The target is RNA polymerase subunit sigma-24 from Pseudoalteromonas.

Target sequence: MKQSYTALLVLAAQSGDKQAFNQLCELHYQASYRFAYKLCQSPQDAGDITQEVWSKVAKDIRSLLEPGAFKAWLFRAIYRRFIDVIRRQYKEQGIAEAPLVAAQPISLEQSLDMLSLIARLPWGERHTVYLFYLEELAISDIAVVLDIPQGTVKSRLHKARKRLSQWAQQ

Starting minibinder sequence: MEETLREYSKLKTKEERNAFLKKYVRDILDASGAGDSDEAIFDAYMRAIRVFVHAAFDYAGNPELYNTAKLVIKDLSDLKFAFLRR

Predicted complex (target, then binder):
């Protein structure tokens, strides 16, 4: 239901309807900001990434072939921008070994404490768990956002559930 | 959600808050029909986390509700998993 309304707004925005684009932003901005915040752990950096991405979305929305894929497309843009920021930070710090890895883990005491359980996970599993449980993306959409095979998404979810369920032994 | 947060803010003890959160998670689990496996309990727990994380962002301009949502998230994060099985 929400996806069909989003698809209608995407079609209208692709046709130049600026009010439809503003409504897309009103519906999806907060989710995109939450994801950027989860990645960066900084309100300022999250705001900057989100604003830059929405500017690019405005320019590129006509290139989206499947209007129903808007949320995954938006989240992929957030993720890609975050990776660019991380690569720039590594270069500025002189770190030659900058693989495609999420930012250094930040203490949950500096953010929201709910991430203490998620902080025990490897960085790739953190993104997958967040997108699946907190933003309710389908496995196929998560694969698109993170640019990994669906089998990898499934494996990461399985491993994360197993790791986190072990805290029941404590 | 606003009413839930205001109700939570009136709970005076950690024990009252934990009982509230267990009921919240158990209600999600029971409504899901998925049974009582550890995986189903974990899924329900994560759905509860989602609700209050979203509330923290939605109410960022209201310090009372924002701080209550943060408290809910912290209290959920502190729960022992075994407590949810009951």
């Amino acid at each position: 239901m929400k996806q069909s309304y989003t698809a209608l707004l995407v079609l209208a925005a692709q046709s130049g309807d600026k009010q439809a684009f503003n409504q897309l932003c009103e519906l999806h901005y907060q989710a995109s900001y939450r994801f950027a915040y989860k990645l960066c752990q900084s309100p300022q950096d999250a705001g900057d990434i989100t604003q830059e991405v929405w500017s690019k979305v405005a320019k590129d929305i006509r290139s989206l072939l499947e209007p129903g894929a808007f949320k995954a497309w938006l989240f992929r843009a957030i993720y890609r921008r975050f990776i660019d920021v991380i690569r720039r930070q590594y270069k500025e710090q002189g770190i030659a070994e900058a693989p495609l890895v999420a930012a250094q883990p930040i203490s949950l005491e500096q953010s929201l404490d709910m991430l203490s359980l998620i902080a025990r996970l490897p960085w790739g599993e953190r993104h997958t768990v967040y997108l699946f449980y907190l933003e309710e993306l389908a496995i196929s959409d998560i694969a698109v956002v993170l640019d990994i095979p669906q089998g990898t998404v499934k494996s990461r979810l399985h491993k994360a559930r197993k790791r986190l369920s072990q805290w029941a032994q404590q | 959600m606003e009413e839930t947060l205001r109700e939570y803010s009136k709970l005076k003890t950690k024990e009252e808050r934990n009982a509230f959160l267990k009921k919240y998670v158990r209600d999600i689990l029971d409504a899901s029909g998925a049974g009582d496996s550890d995986e189903a309990i974990f899924d329900a727990y994560m759905r509860a986390i989602r609700v209050f994380v979203h509330a923290a962002f939605d109410y960022a301009g209201n310090p009372e509700l924002y701080n209550t949502a943060k408290l809910v998230i912290k209290d959920l994060s502190d729960l022992k998993f075994a407590f949810l099985r009951r």

All structures and binding outcomes here are computed predictions, not measurements.

## Variant 1: H54R

Binder H54, in helix 3, lies against target R34 and hydrogen-bonds to both R34 and the L134 backbone. Is the H54R variant a poorer binder than its parent sequence, the starting design?

Prediction: Yes, a much poorer binder. No reliable bound arrangement emerges. Arginine is probably too long to reproduce histidine's bonds, and its positive charge may repel target R34. The mutation is dropped.

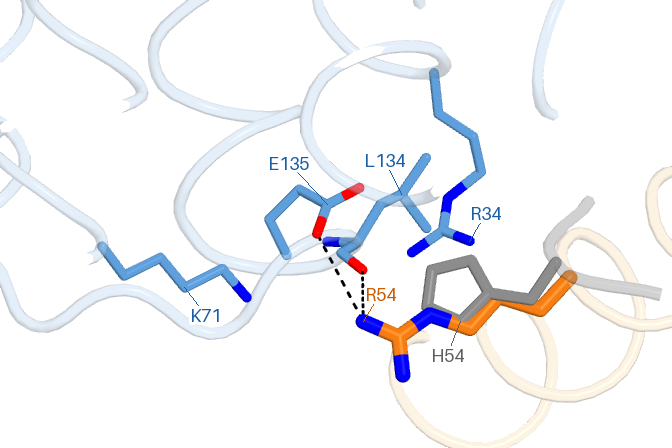
H54R near target R34, L134 and E135, with the old side chain gray, the new one orange and target residues blue. Only one of the repeated predictions is pictured each time, with dashes for its possible hydrogen bonds; a bond that most other predictions lack is treated as absent in the text.

## Variant 2: H54Q and F81Y

Binder H54 links target R34 and L134, while binder F81, in helix 4, rests on target W167 and A168. Suppose H54Q and F81Y are present. Does the design become a poorer binder?

Prediction: Yes, a far poorer one. Its placement on the target is uncertain. Glutamine may be a poor substitute for histidine's ring, or tyrosine's hydroxyl may not suit nonpolar surroundings. Neither mutation is kept.

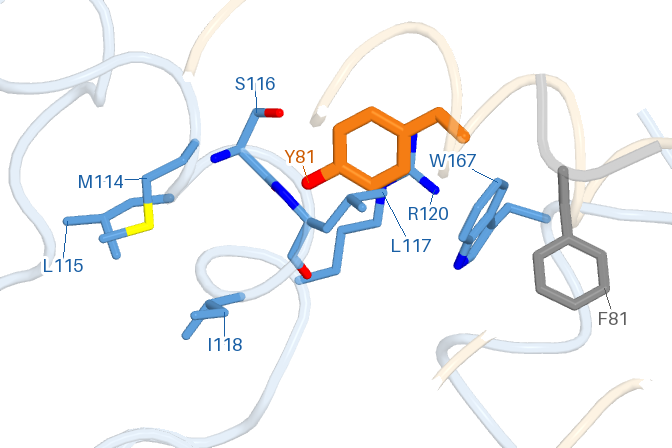
F81Y, overlaid on the parent's pose, near target M114, L117 and W167.

## Variant 3: I73V and L84A

In binder helix 4, I73 touches target M114, and L84 has no lasting target contact. Is the effect of I73V with L84A on affinity positive, negative or null?

Prediction: Positive. Binder V73 still meets target M114, but the pose shifts. Binder V53 reaches target L115, binder F81 reaches target L117, and binder K80 forms a backbone-to-backbone hydrogen bond with target Q169. Binder D43 loses its hydrogen bond to target Y133, and binder Y45 leaves target L117. Smaller side chains may let the helices settle differently, though neither mutation can be credited alone. Both enter the parent sequence.

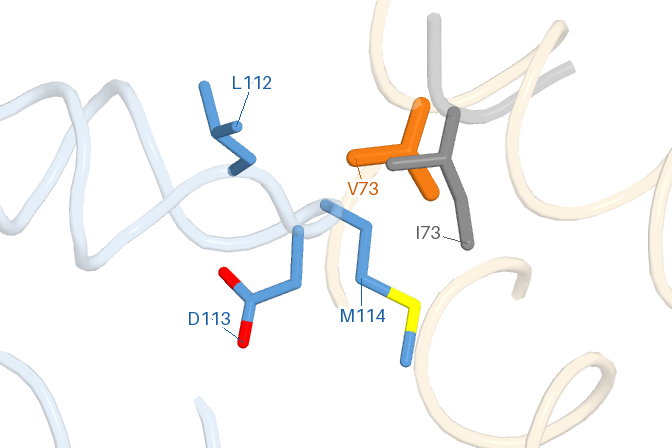
I73V beside target L112, D113 and M114.

## Variant 4: M46L and H54R

In binder helix 3, M46 sits against target L117 and Y133, and H54 still bonds to target R34 and L134. How does M46L with H54R compare with the parent sequence?

Prediction: It probably underperforms the parent by a wide margin. The complex cannot be modelled with confidence. H54R is the likelier cause, given variant 1, so this says little about leucine. The parent sequence stays.

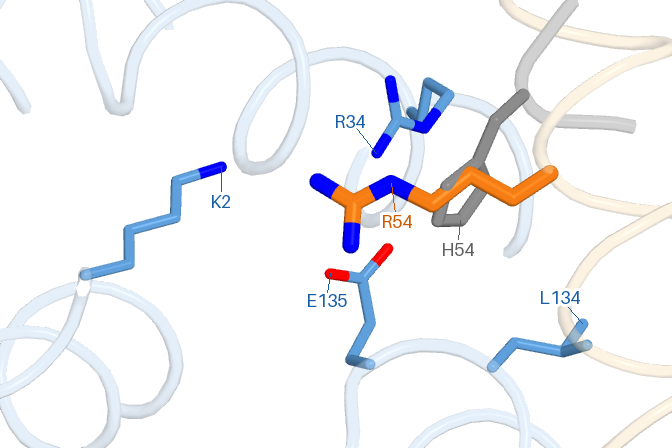
H54R near target R34, L134 and E135.

## Variant 5: H54R

Binder H54 has the same partners as at the start, target R34 and L134, but the parent sequence now carries I73V and L84A. Is H54R alone a poorer binder in this background?

Prediction: Yes, a far poorer binder. Again no dependable pose appears, so arginine is harmful without M46L. The shifted interface seems to rely just as much on histidine, which stays.

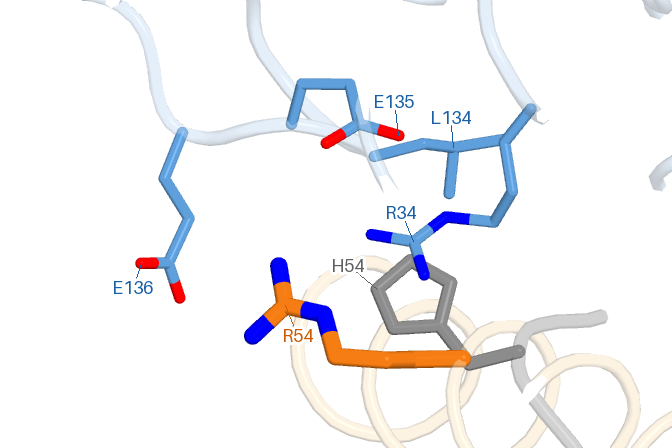
H54R with target R34, L134, E135 and E136.

## Variant 6: M46L and V53D

Binder M46 contacts target L117 and Y133; binder V53, two turns along helix 3, contacts target M114 and L115. Suppose M46L and V53D are present. Does the design become a poorer binder?

Prediction: No, a better one. Binder L46 meets target M114 and Y133, while binder D53 keeps target L115 and adds a salt bridge to target K38. As the pose shifts, binder D43 regains its hydrogen bond to target Y133, and target M114 leaves binder A56, F57 and V73 and meets I49. The charge pair, the repacking or both may explain the gain. Both mutations join the parent sequence.

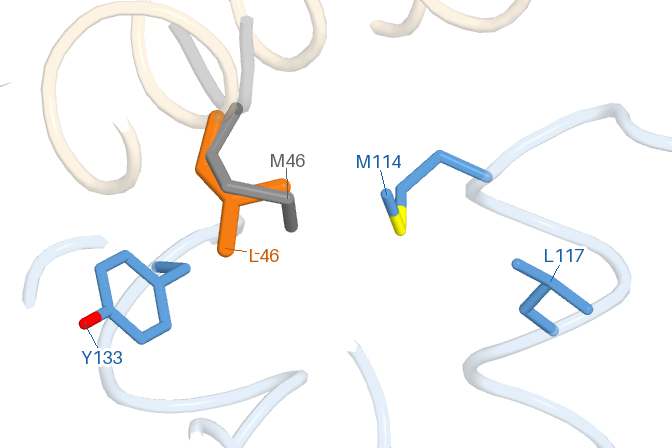
M46L among target M114, L117 and Y133.

## Variant 7: R50W

Binder R50, in helix 3, lies along target L134 and E136 and forms a salt bridge with the latter. Is the effect of R50W on affinity positive, negative or null?

Prediction: Strongly negative. The binder finds no convincing position. Tryptophan cannot pair with the glutamate's charge, and its rigid ring probably fits badly where a flexible chain lies. R50 stays.

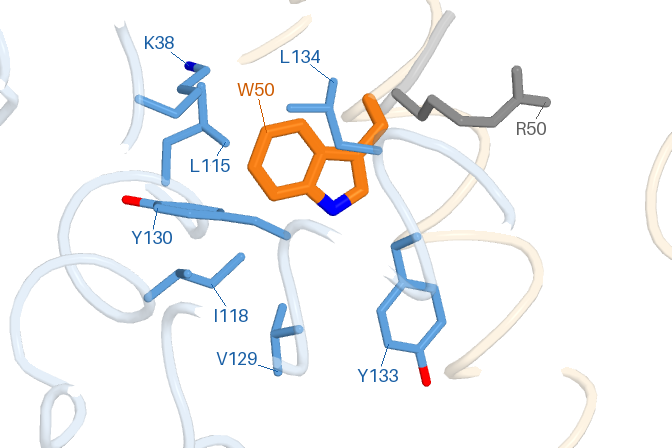
R50W near target Y130, Y133 and L134.

## Variant 8: R50S

R50S puts a small polar residue in place of the binder arginine that engages target L134 and E136. How does this variant compare with the parent sequence?

Prediction: It probably falls far short. Binder S50 touches target L134 and hydrogen-bonds to the target Y133 backbone, but loses target E136. The new bond apparently cannot make up for the salt bridge, and serine is discarded.

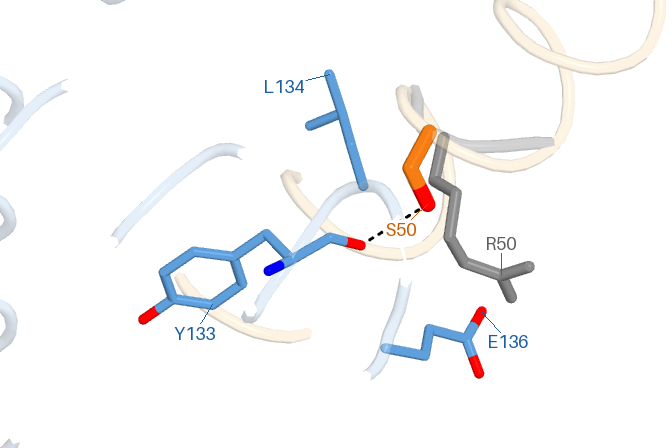
R50S beside target Y133, L134 and E136.

## Variant 9: L46R and R50E

Binder L46 nestles against target M114 and Y133, and binder R50 pairs with target E136. Is the variant with L46R and R50E a poorer binder than the parent sequence?

Prediction: Yes, a much poorer binder. No trustworthy pose results. Glutamate likely repels target E136, while arginine brings charge into a largely nonpolar contact. Their effects cannot be separated, and neither is kept.

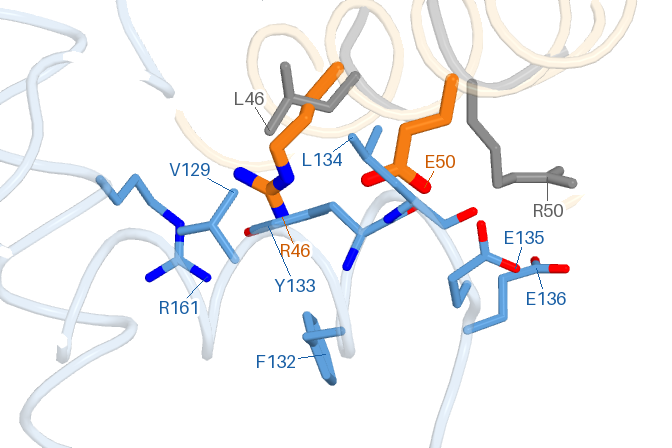
L46R and R50E, overlaid on the parent's pose, near target Y133, L134 and E136.

## Variant 10: D53H

Binder D53 forms a salt bridge with target K38 and touches target L115. Suppose D53H is present. Does the design become a poorer binder?

Prediction: Yes, a far poorer one. Histidine keeps the contact with target L115 but loses the salt bridge. Both the missing charge and the bulkier ring may matter. D53 stays.

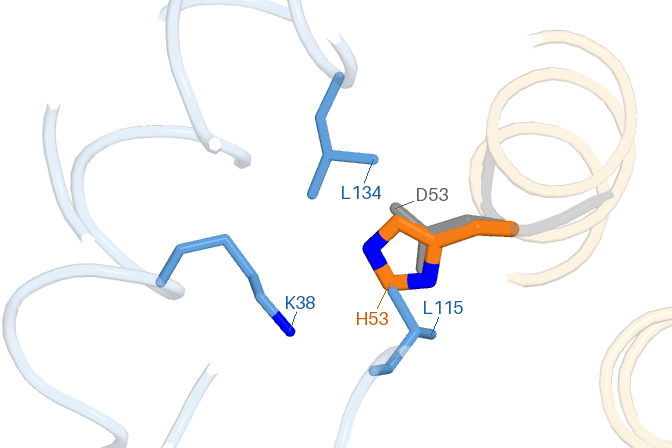
D53H near target K38, L115 and L134.

## Variant 11: D53E and D78L

Binder D53 engages target K38 and L115, while binder D78, in helix 4, only grazes target L112. Is the effect of D53E with D78L on affinity positive, negative or null?

Prediction: Strongly negative. Binder E53 keeps the bridge to target K38 but leaves target L115, and binder L78 merely brushes target S111, L112 and D113. The longer acid may fit poorly, though either mutation could be responsible. Both are dropped.

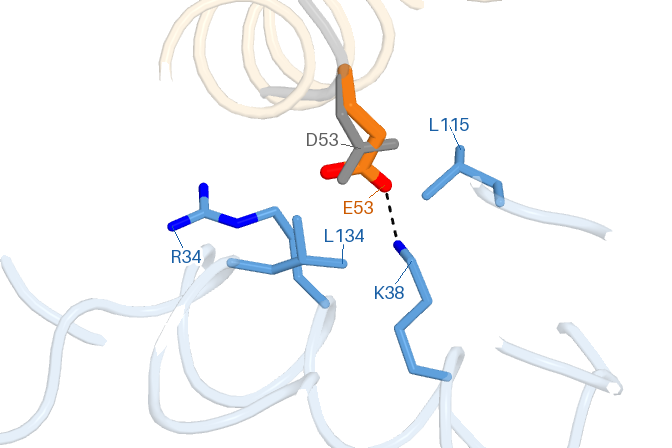
D53E with target R34, K38, L115 and L134.

## Variant 12: D53E

On its own, D53E adds a methylene group to the binder side chain that meets target K38 and L115. How does this variant fare against the parent sequence?

Prediction: It probably does far worse. Yet both contacts persist; elsewhere, target M114 gains binder F42 and loses binder S77. These contacts do not readily explain so large a drop, but length appears to matter even with the charge preserved. Aspartate stays.

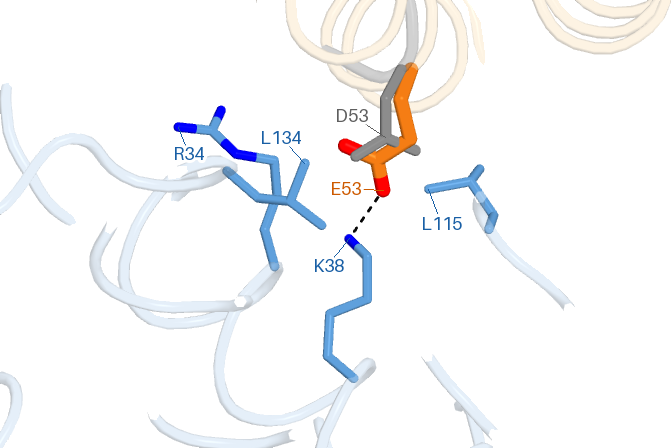
D53E alone, near target R34, K38, L115 and L134.

## Variant 13: K80I

Binder K80, in helix 4, makes only glancing contact with target M114. Is the K80I variant a poorer binder than the parent sequence?

Prediction: No, it is a better binder. Isoleucine settles against target M114, whose nonpolar side chain probably suits it better than charged lysine. Binder F42 also gains target S165, binder F81 gains target D113, and binder R85 hydrogen-bonds to the target A168 backbone. K80I enters the parent sequence.

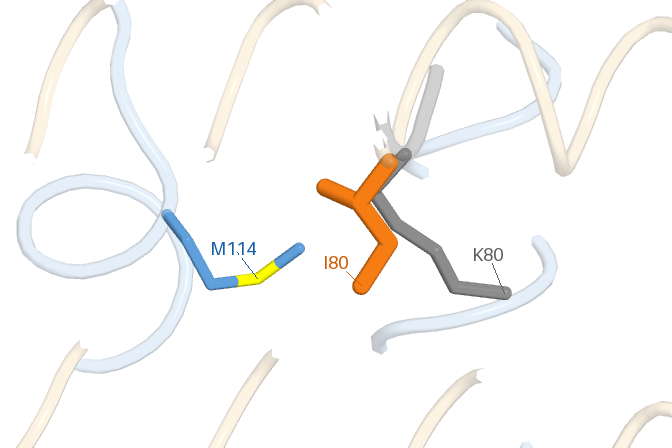
K80I beside target M114.

## Variant 14: D53V and H54R

Binder D53 contacts target K38 and L115, and its neighbor H54 bonds to target R34 and L134. Suppose D53V and H54R are present. Does the design become a poorer binder?

Prediction: Yes, a much poorer one. The binding mode is unresolved, as with every H54R variant. Valine also cannot form a salt bridge, but arginine alone could account for the result. The parent sequence is unchanged.

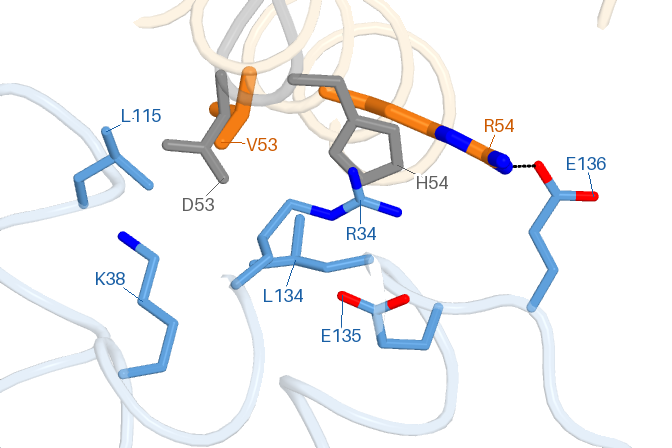
D53V and H54R near target R34, K38, L115 and L134.

## Variant 15: F81W and A84I

In binder helix 4, F81 touches target L112, D113, M114, L117 and A168, and A84 touches target A168 and Q169. Is the effect of F81W with A84I on affinity positive, negative or null?

Prediction: Negative. Binder W81 loses target L112 and D113. Binder I84 adds target S165, while binder F42 loses target L164 and S165. Extra bulk at either position may disturb the neighboring packing. Neither mutation is kept.

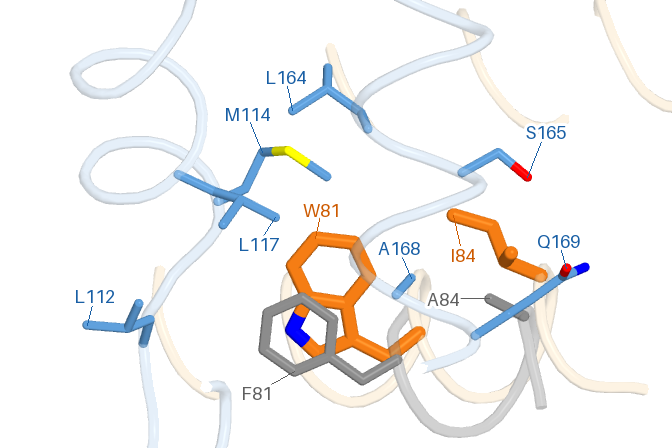
F81W and A84I near target M114, L117, S165, A168 and Q169.

## Variant 16: R85L

Binder R85, near the end of helix 4, hydrogen-bonds to the target A168 backbone and leans on target Q169. How does R85L compare with the parent sequence?

Prediction: It probably underperforms the parent. Leucine still touches target Q169, but its side chain cannot donate the hydrogen bond, which likely explains the decline. R85 stays.

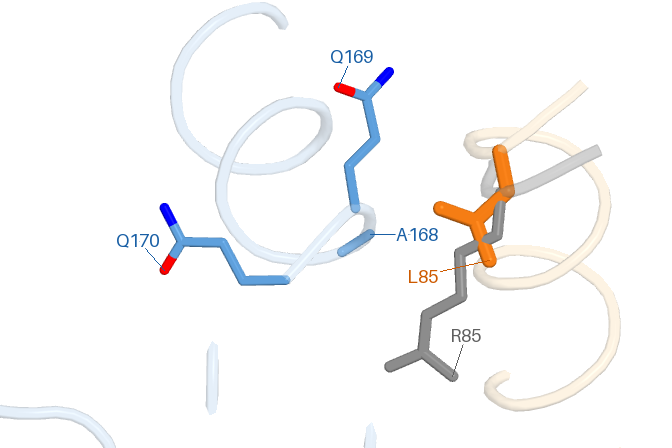
R85L beside target A168, Q169 and Q170.

## The resulting design

The best design carries M46L, V53D, I73V, K80I and L84A. It is predicted to bind far better than the starting design, with a confidently modelled interface.

Final sequence: MEETLREYSKLKTKEERNAFLKKYVRDILDASGAGDSDEAIFDAYLRAIRVFDHAAFDYAGNPELYNTAKLVVKDLSDLIFAFARR

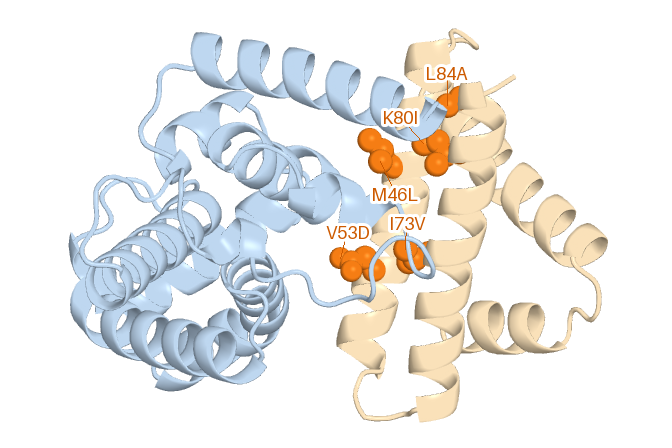
The whole final complex, with the target pale blue, the binder pale orange and side chains that differ from the start as orange spheres.

## What this target wants

On binder helix 3, the predictions favor a closely fitted polar cluster: arginine at 50 for target E136, a short acid at 53 for target K38, and histidine at 54 for target R34 and the L134 backbone. Binder E39 and D43 add polar links to target R161 and Y133, respectively, and aromatic binder F57 covers target Y33, R34 and Y37, though these positions are not varied.

They also favor nonpolar side chains around target M114 and L115, supplied by binder F42, L46, I49, V73, I80 and F81. Of these, only I80 has a benefit shown in isolation. Near the end of binder helix 4, small A84 and the hydrogen-bond donor R85 meet target A168 and Q169.

The predictions argue against arginine at binder position 54, replacing binder R50, enlarging binder D53 even to another acid, adding bulk at binder positions 81 and 84 together, and removing the donor at 85.